The target was fibroblast growth factor 18 from Bos taurus.

Target sequence: EENVDFRIHVENQTRARDDVSRKQLRLYQLYSRTSGKHIQVLGRRISARGEDGDKYAQLLVETDTFGSQVRIKGKETEFYLCMNRKGKLVGKPDGTSKECVFIEKVLENNYTALMSAKYSGWYVGFTKKGRPRKGPKTRENQQDVHFMKRYPKGQAELQKPFKYTTVTKRSRRIRPTHPG

Starting minibinder: ERRRREREEEEELARMEEEFDRMEEEVDRMFDENDDDGGDDPVERAFDRLGRFSIRLHRRMRRLRRRRRRQ

Predicted complex (target, then binder):
């Protein structure tokens, strides 16, 4: 019976589910296993040619918890990484479309794959030169759709990996049990 | 007048978006014709050019939106 709804509710927000989630916003880079560089959101153009620390490779990732769904916004350009109906990776200034939602799948050896939530079976992927792959040509077990999350230098300790344990232990509020 | 300047800026933005679309189609065709991972230098240069143009385009969009909100 630990209710913590009060802290995020600015009074008219809706949680899609009953308490299911703590929405997370995290800042990191996505290292492409094939290009050896990081995903960049350059506006409408998407590539995987970012060096470590590249400002266009800093990604603000909005995550809903239980569904593992994410929206990925380039911090510098404020465009969202999306996949259109032709399977092409594109940046869009408005990320509310389902085309901008991906299902994060954690694979063996800690790599991550990102599957389009709208076009099931199509993944975010890049060639060795950092050019985007079309979704229909991607499969989950291909190296070019595998990424590693990497935090910017100097911020790794500020963004601890999510673990369920530490935050909720002090959700107990102070009880006013003293007779006034 | 501000309406004339705003209209001219929007027309320029539309031209830039059309140019981007044309460049993007050219790059996509080049990718289809060279679908190995090796990529030729002209393809890589076109891809780089598209990226730089993308940055300029997004900055123009943002600048226009900021001016319209001030008025």
């Amino acid at each position: 019976e630990e209710n913590v709804d009060f802290r995020i509710h600015v009074e008219n927000q809706t949680r899609a589910r009953d308490d299911v989630s703590r929405k997370q916003l995290r800042l990191y880079q996505l290292y492409s296993r094939t290009s050896g560089k990081h995903i960049q959101v350059l506006g409408r153009r998407i590539s995987a040619r970012g060096e470590d620390g590249d400002k266009y490779a800093q990604l603000l990732v909005e995550t809903d918890t239980f569904g593992s769904q994410v929206r990925i916004k380039g911090k510098e350009t404020e465009f969202y990484l999306c996949m259109n109906r032709k399977g092409k990776l594109v940046g869009k200034p408005d990320g509310t479309s389902k085309e901008c939602v991906f299902i994060e799948k954690v694979l063996e050896n800690n790599y991550t794959a990102l599957m389009s939530a709208k076009y099931s079976g199509w993944y975010v992927g890049f060639t060795k030169k950092g050019r985007p792959r079309k979704g229909p040509k991607t499969r989950e077990n291909q190296q070019d759709v595998h990424f590693m999350k990497r935090y910017p230098k100097g911020q790794a300790e500020l963004q601890k990996p999510f673990k369920y344990t530490t935050v909720t232990k002090r959700s107990r509020r102070i009880r006013p049990t003293h007779p006034g | 007048e501000r309406r004339r300047r705003e209209r001219e800026e929007e027309e320029e933005l539309a031209r830039m978006e059309e140019e981007f679309d044309r460049m993007e189609e050219e790059v996509d065709r080049m990718f289809d014709e060279n679908d190995d991972d090796g990529g030729d230098d002209p393809v890589e240069r076109a891809f780089d050019r598209l990226g730089r143009f993308s940055i300029r385009l997004h900055r123009r969009m943002r600048r226009l939106r900021r001016r319209r909100r001030r008025q």

Every structure and outcome here was predicted by computer, and none was measured in an assay.

## Variant 1

With G38D/D48E, the modelled interaction probably got weaker, so the starting design remained the current lead. In the loop between the binder's two helices, D38 gained a backbone hydrogen bond to target K129, while E48 in helix 2 preserved a salt bridge to target R49. Bridges to target R44 and R133 disappeared, perhaps outweighing the gain.

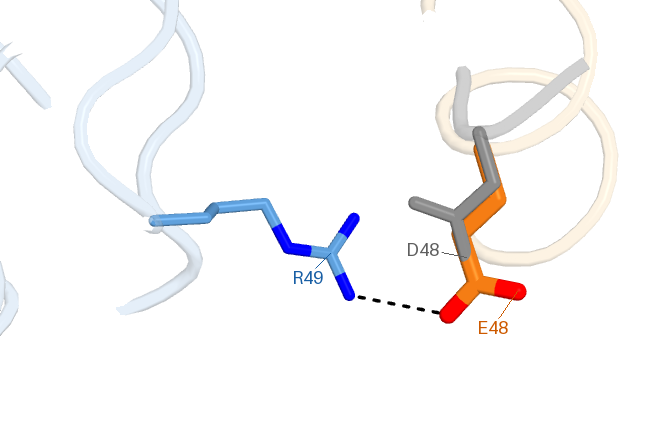
D48E beside target R49, with the old side chain gray, the new one orange and the target blue. The close-ups each come from a single predicted structure, whose polar contacts are dashed; the text goes by what most predictions agree on, which may be fewer bonds.

## Variant 2

D36R/H58L left the modelled interaction about the same and was not kept. Loop residue R36 made a backbone hydrogen bond to target R131. In helix 2, histidine had rested against target T77 and F79, whereas leucine reached only T77, so gain and loss may have cancelled.

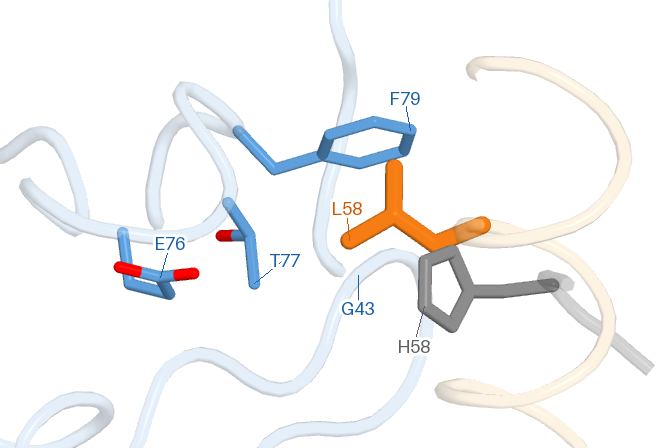
H58L with target G43, E76, T77 and F79.

## Variant 3

E24L/E44M weakened the modelled interaction, and the binder could no longer be placed reliably. E24 in helix 1 had formed salt bridges with target R44 and K88, and E44 in helix 2 with target R49 and R131. Removing both acids plausibly cost too much attraction to this basic surface.

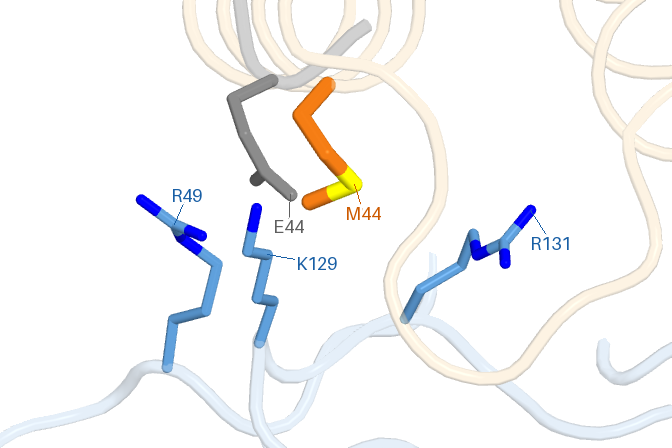
E44M with target R49, K129 and R131.

## Variant 4

The modelled interaction became far weaker with F20W/D37Y/S54Q/R59I, leaving no trustworthy binding geometry. The small S54 in helix 2 had hydrogen-bonded to the backbone of target L42, R44 and R45, where glutamine may not fit. However, the other replaced residues had contacted target R44, K128, R133 and Y56, so the cause stayed open.

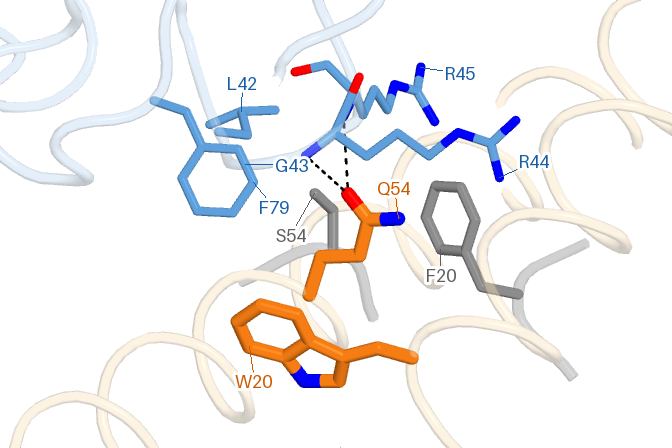
S54Q and F20W with target L42, G43, R44, R45 and F79.

## Variant 5

E44M/D48E/H58V/R62Q, all in helix 2, strengthened the modelled interaction and became the current lead. M44 traded salt bridges for packing against target R49, K129 and R131, whose long side chains offer nonpolar surface. E48 still paired with target R49, V58 covered target T77 and F79, and Q62 only brushed the surface. No single replacement could take the credit.

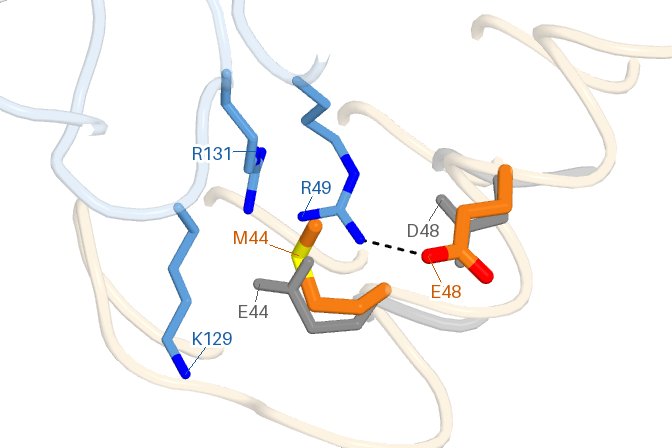
E44M and D48E with target R49, K129 and R131.

## Variant 6

F47W alone made the modelled interaction stronger and was carried forward. Like phenylalanine, this helix 2 tryptophan lay against target R45, S47, R49 and R131, but it touched G130 in place of P132. Its larger ring probably covered the patch better, as aromatic faces pack well against arginines.

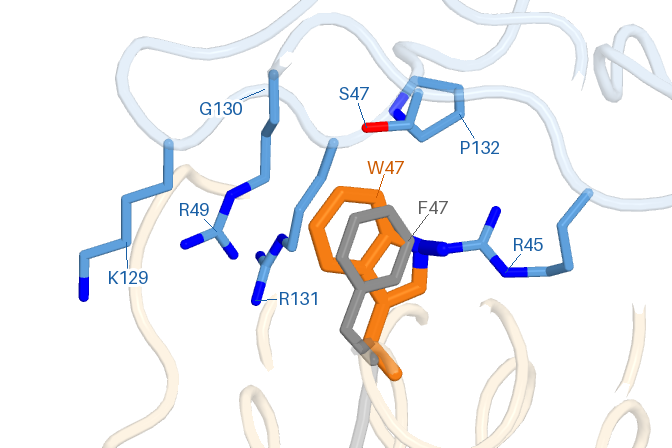
F47W among target R45, S47, R49 and K129 through P132.

## Variant 7

Little changed in the modelled interaction with D37E/M44D, and the current lead stayed. Binder position 37 exchanged a hydrogen bond to target T127 for contact with K128. D44 gave up packing against target K129 for salt bridges to R49 and R131, suggesting that either kind of contact could serve there.

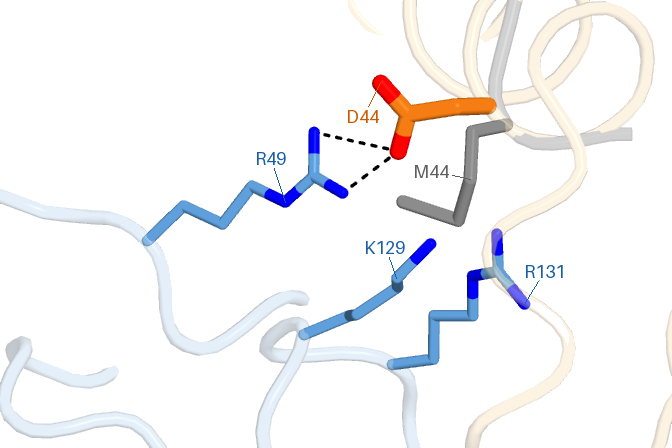
M44D with target R49, K129 and R131.

## Variant 8

E17Q/D37T/G38Q/M44Y held the modelled interaction roughly level and was set aside. Q17 in helix 1 hydrogen-bonded to target R44, and Y44 leaned on target K129 as methionine had. In the loop, T37 lost the bond to target T127, while Q38 settled against target K128 and K129, possibly compensating.

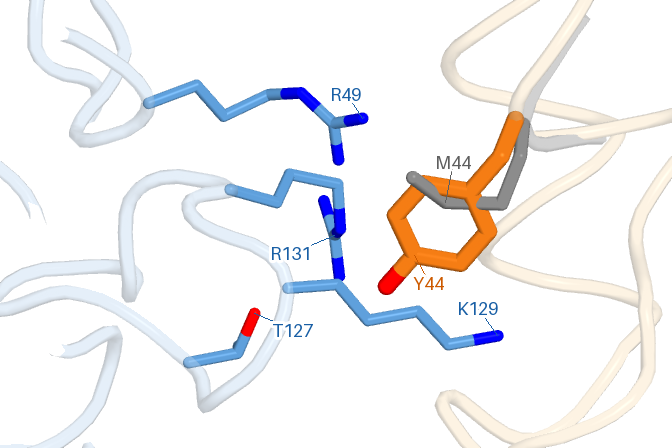
M44Y with target R49, T127, K129 and R131.

## Variant 9

D37Q/M44W/Q62R/R65Y gave a weaker modelled interaction. Binder position 37 shifted from target T127 to K129, and position 44 from target K129 to R49. Y65 in helix 2 lost arginine's salt bridge to target E78. Binder E24, D28 and E48 each lost a bridge too, which new pairings elsewhere apparently did not repay.

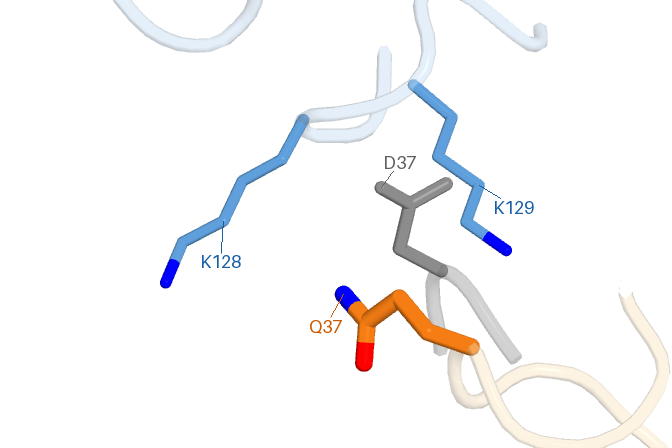
D37Q with target K128 and K129, the old binder laid onto the new pose.

## Variant 10

The modelled interaction grew slightly stronger with G38D/D40N, which became the current lead. Where glycine had made no lasting contact, D38 hydrogen-bonded to target T127 and K129 and formed a salt bridge with R131. An acid suits that basic stretch, although N40, which stayed clear of the target, may have contributed by shaping the loop.

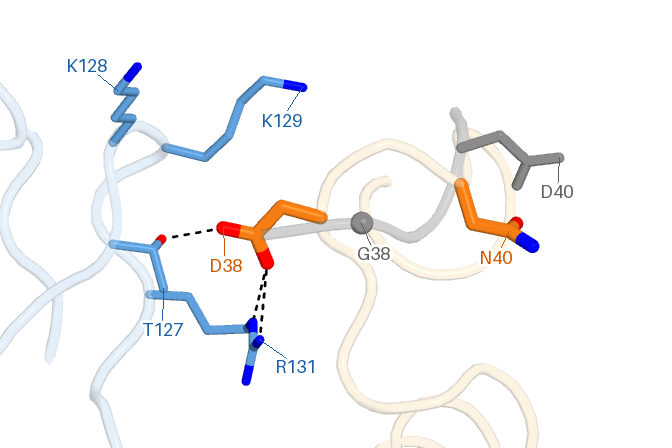
G38D and D40N with target T127, K128, K129 and R131.

## Variant 11

D38W/L57Y made the modelled interaction far weaker. W38 merely lay against target R131, giving up aspartate's hydrogen bonds and salt bridge. L57 in helix 2 had only grazed target R44, and tyrosine found no stable partner, so any cost there was probably indirect.

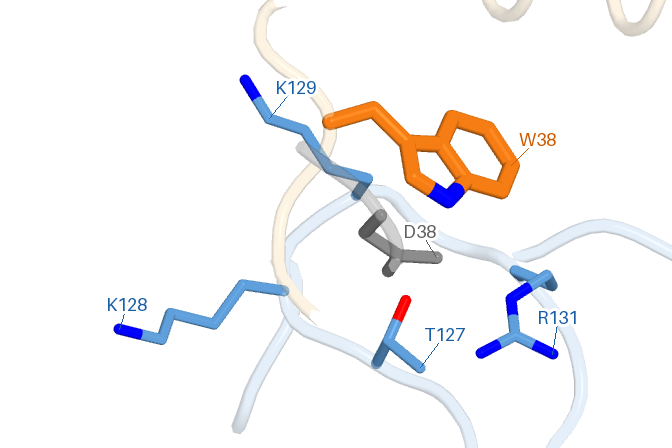
D38W with target T127, K128, K129 and R131.

## Variant 12

After M44Y/L57N, the modelled interaction was much weaker. Y44 kept contact with target K129 and added a hydrogen bond to R49, but binder D38 lost its hold on target T127 and K129. Since Y44 had been tolerated in variant 8, suspicion fell on position 57. Leucine may support the binder's own fold, and asparagine is a poor helix former.

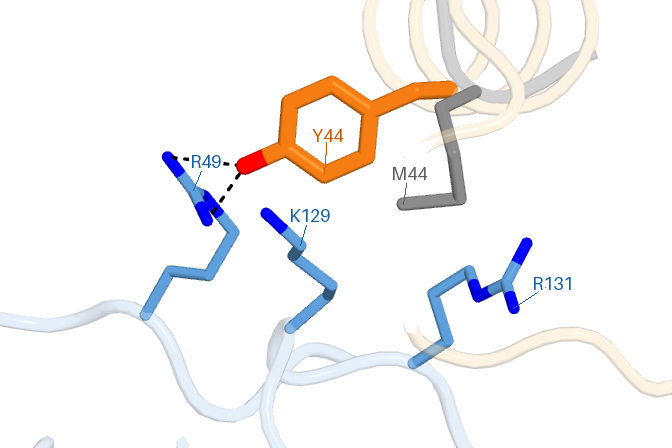
M44Y with target R49, K129 and R131.

## Variant 13

E17M/W47Y/S54T/I55L sharply weakened the modelled interaction. M17 packed against target R44 and Y47 made hydrogen bonds to target R45 and G130, but L55 lost contact with target L42. T54 made none of serine's bonds to the target backbone, despite keeping a hydroxyl. Its extra methyl may have interfered, consistent with variant 4, though neither variant isolated this position.

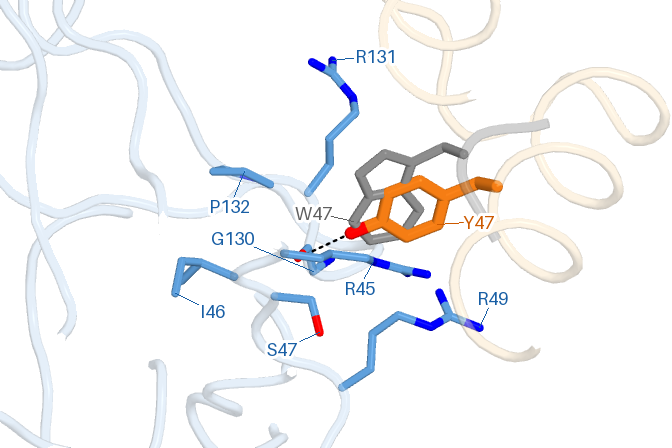
W47Y with target R45, R49, G130, R131 and their neighbors.

## Variant 14

With F20Y/D38G/W47F/G51A, the modelled interaction was far weaker, and the binder docked differently. G38 lost aspartate's contacts, and F47 sat away from target G130, R131 and P132. Y20 bonded to the backbone of target R44 and R45, while A51 in helix 2 pressed against target L42 and Y56. Even that added methyl might have displaced the helix.

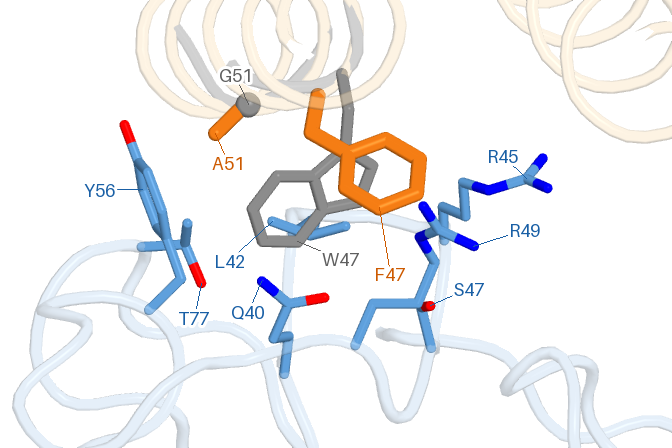
W47F and G51A with target residues including L42, R45, R49 and Y56, the old binder laid onto the new pose.

## Variant 15

R5L/E17N/W47F/F53A weakened the modelled interaction. N17 hydrogen-bonded to target R44, F47 kept tryptophan's partners, and binder positions 5 and 53 stayed off the target, so these contacts did not explain the result. Elsewhere, binder D38 lost bonds to target T127 and R131, hinting at an indirect effect on the loop.

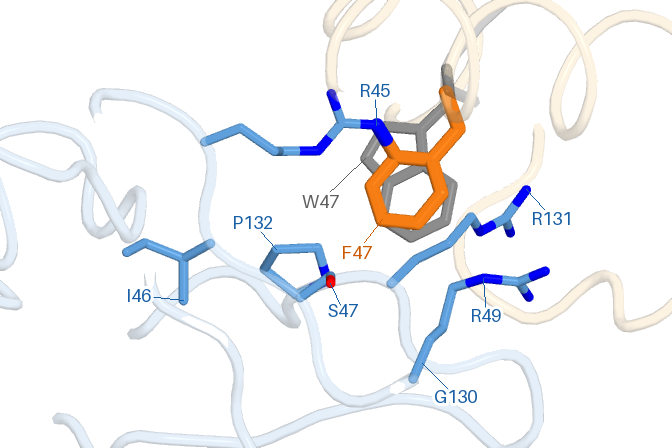
W47F with target R45, S47, R49 and G130 through P132.

## Variant 16

R52E made no appreciable difference to the modelled interaction and was not retained. Neither side chain at this helix 2 position engaged the target, which probably explained why even a charge reversal was tolerated.

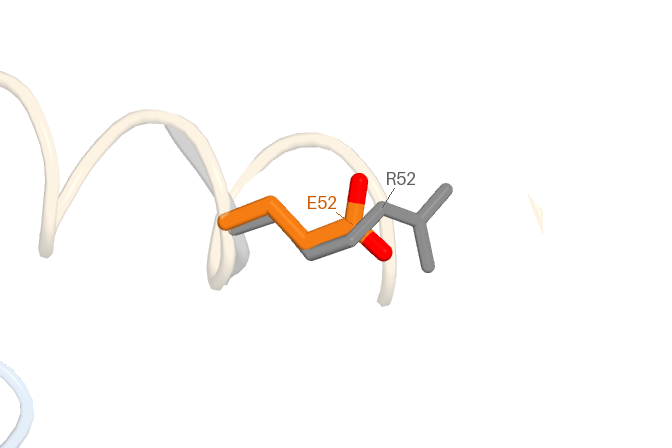
R52E, with no target residue close enough to draw.

## Variant 17

The modelled interaction was essentially unchanged by E48D/R65M, so the current lead stood. The shorter D48 still reached target R49. M65 gave up the salt bridge to target E78, suggesting that this pairing was dispensable.

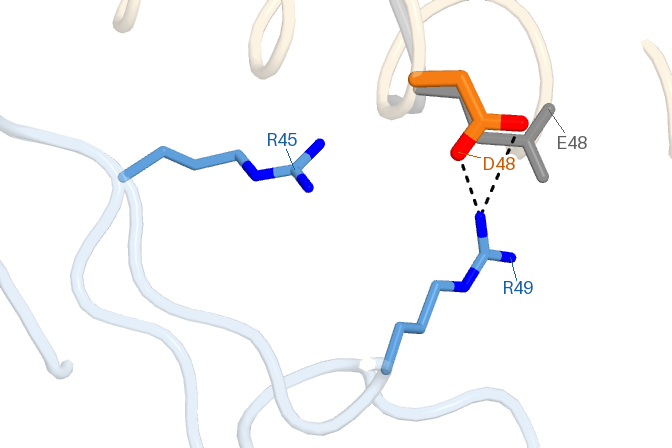
E48D with target R45 and R49.

## Variant 18

E24A/R69A left the modelled interaction weaker. A24 lost glutamate's salt bridges to target R44 and K88, and binder W47 lost its hold on target R45. Binder position 69 had no persistent contact either way, making the missing acid the likelier cause, in line with variant 3.

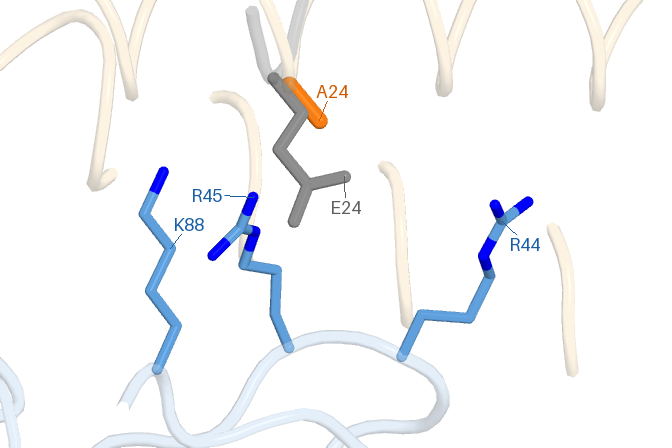
E24A with target R44, R45 and K88.

## Variant 19

E17N/V43G produced a stronger modelled interaction and became the current lead. Glutamate had only skimmed target R44, whereas N17 held it through backbone and side-chain hydrogen bonds. Binder G43 made no steady contact but may have let the nearby loop adjust: D37 took over from D38 at target T127 and K129, and D35 paired with target R131. N17 had also appeared in the weaker variant 15, so it did not guarantee a gain.

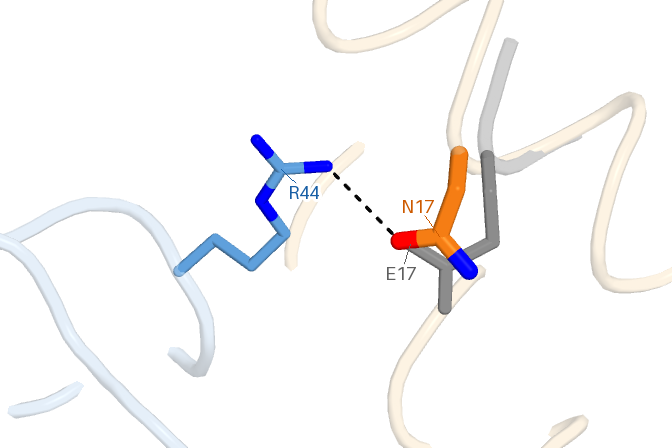
E17N with target R44.

## What the predictions favor

Variant 19 was the best design overall, with a far stronger modelled interaction than the start. It carried E17N/G38D/D40N/V43G/E44M/F47W/D48E/H58V/R62Q.

Final sequence: ERRRREREEEEELARMNEEFDRMEEEVDRMFDENDDDDGNDPGMRAWERLGRFSIRLVRRMQRLRRRRRRQ

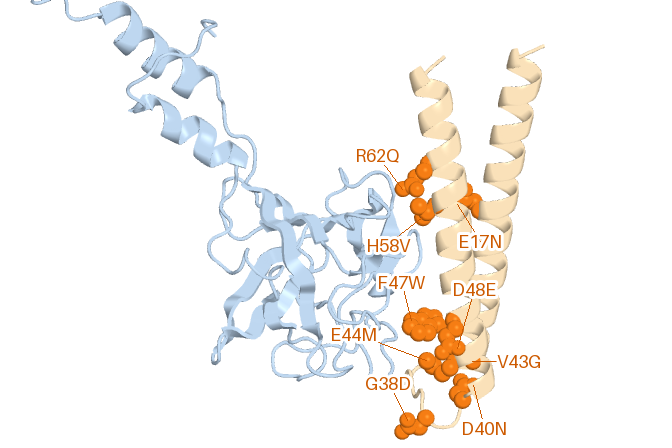
The final complex, with the target pale blue, the binder pale orange and side chains that differ from the start as orange spheres.

The predictions favor a binder that meets this basic surface with well-placed acids: D21, E24 and D28 facing target R44 and K88, loop aspartates near target T127 and R131, and either acid at position 48 for target R49. A neutral amide at binder position 17 can add hydrogen bonding to target R44.

On helix 2, they favor tryptophan at 47 among the target's arginines, the only gain traced to a single replacement, and a small serine at 54 to bond with the target backbone. Nonpolar I55, V58 and M61 cover the target patch around L42, Y56 and F79. Binder position 44 appears to accept either packing or charge, and 52 and 65 look permissive.

The changes to avoid are removing the binder's E24, enlarging S54 or G51, and replacing W47 or L57, although each warning comes from combined replacements. L57 deserves particular care: it hardly met the target, yet both variants that replaced it were predicted to bind far more weakly.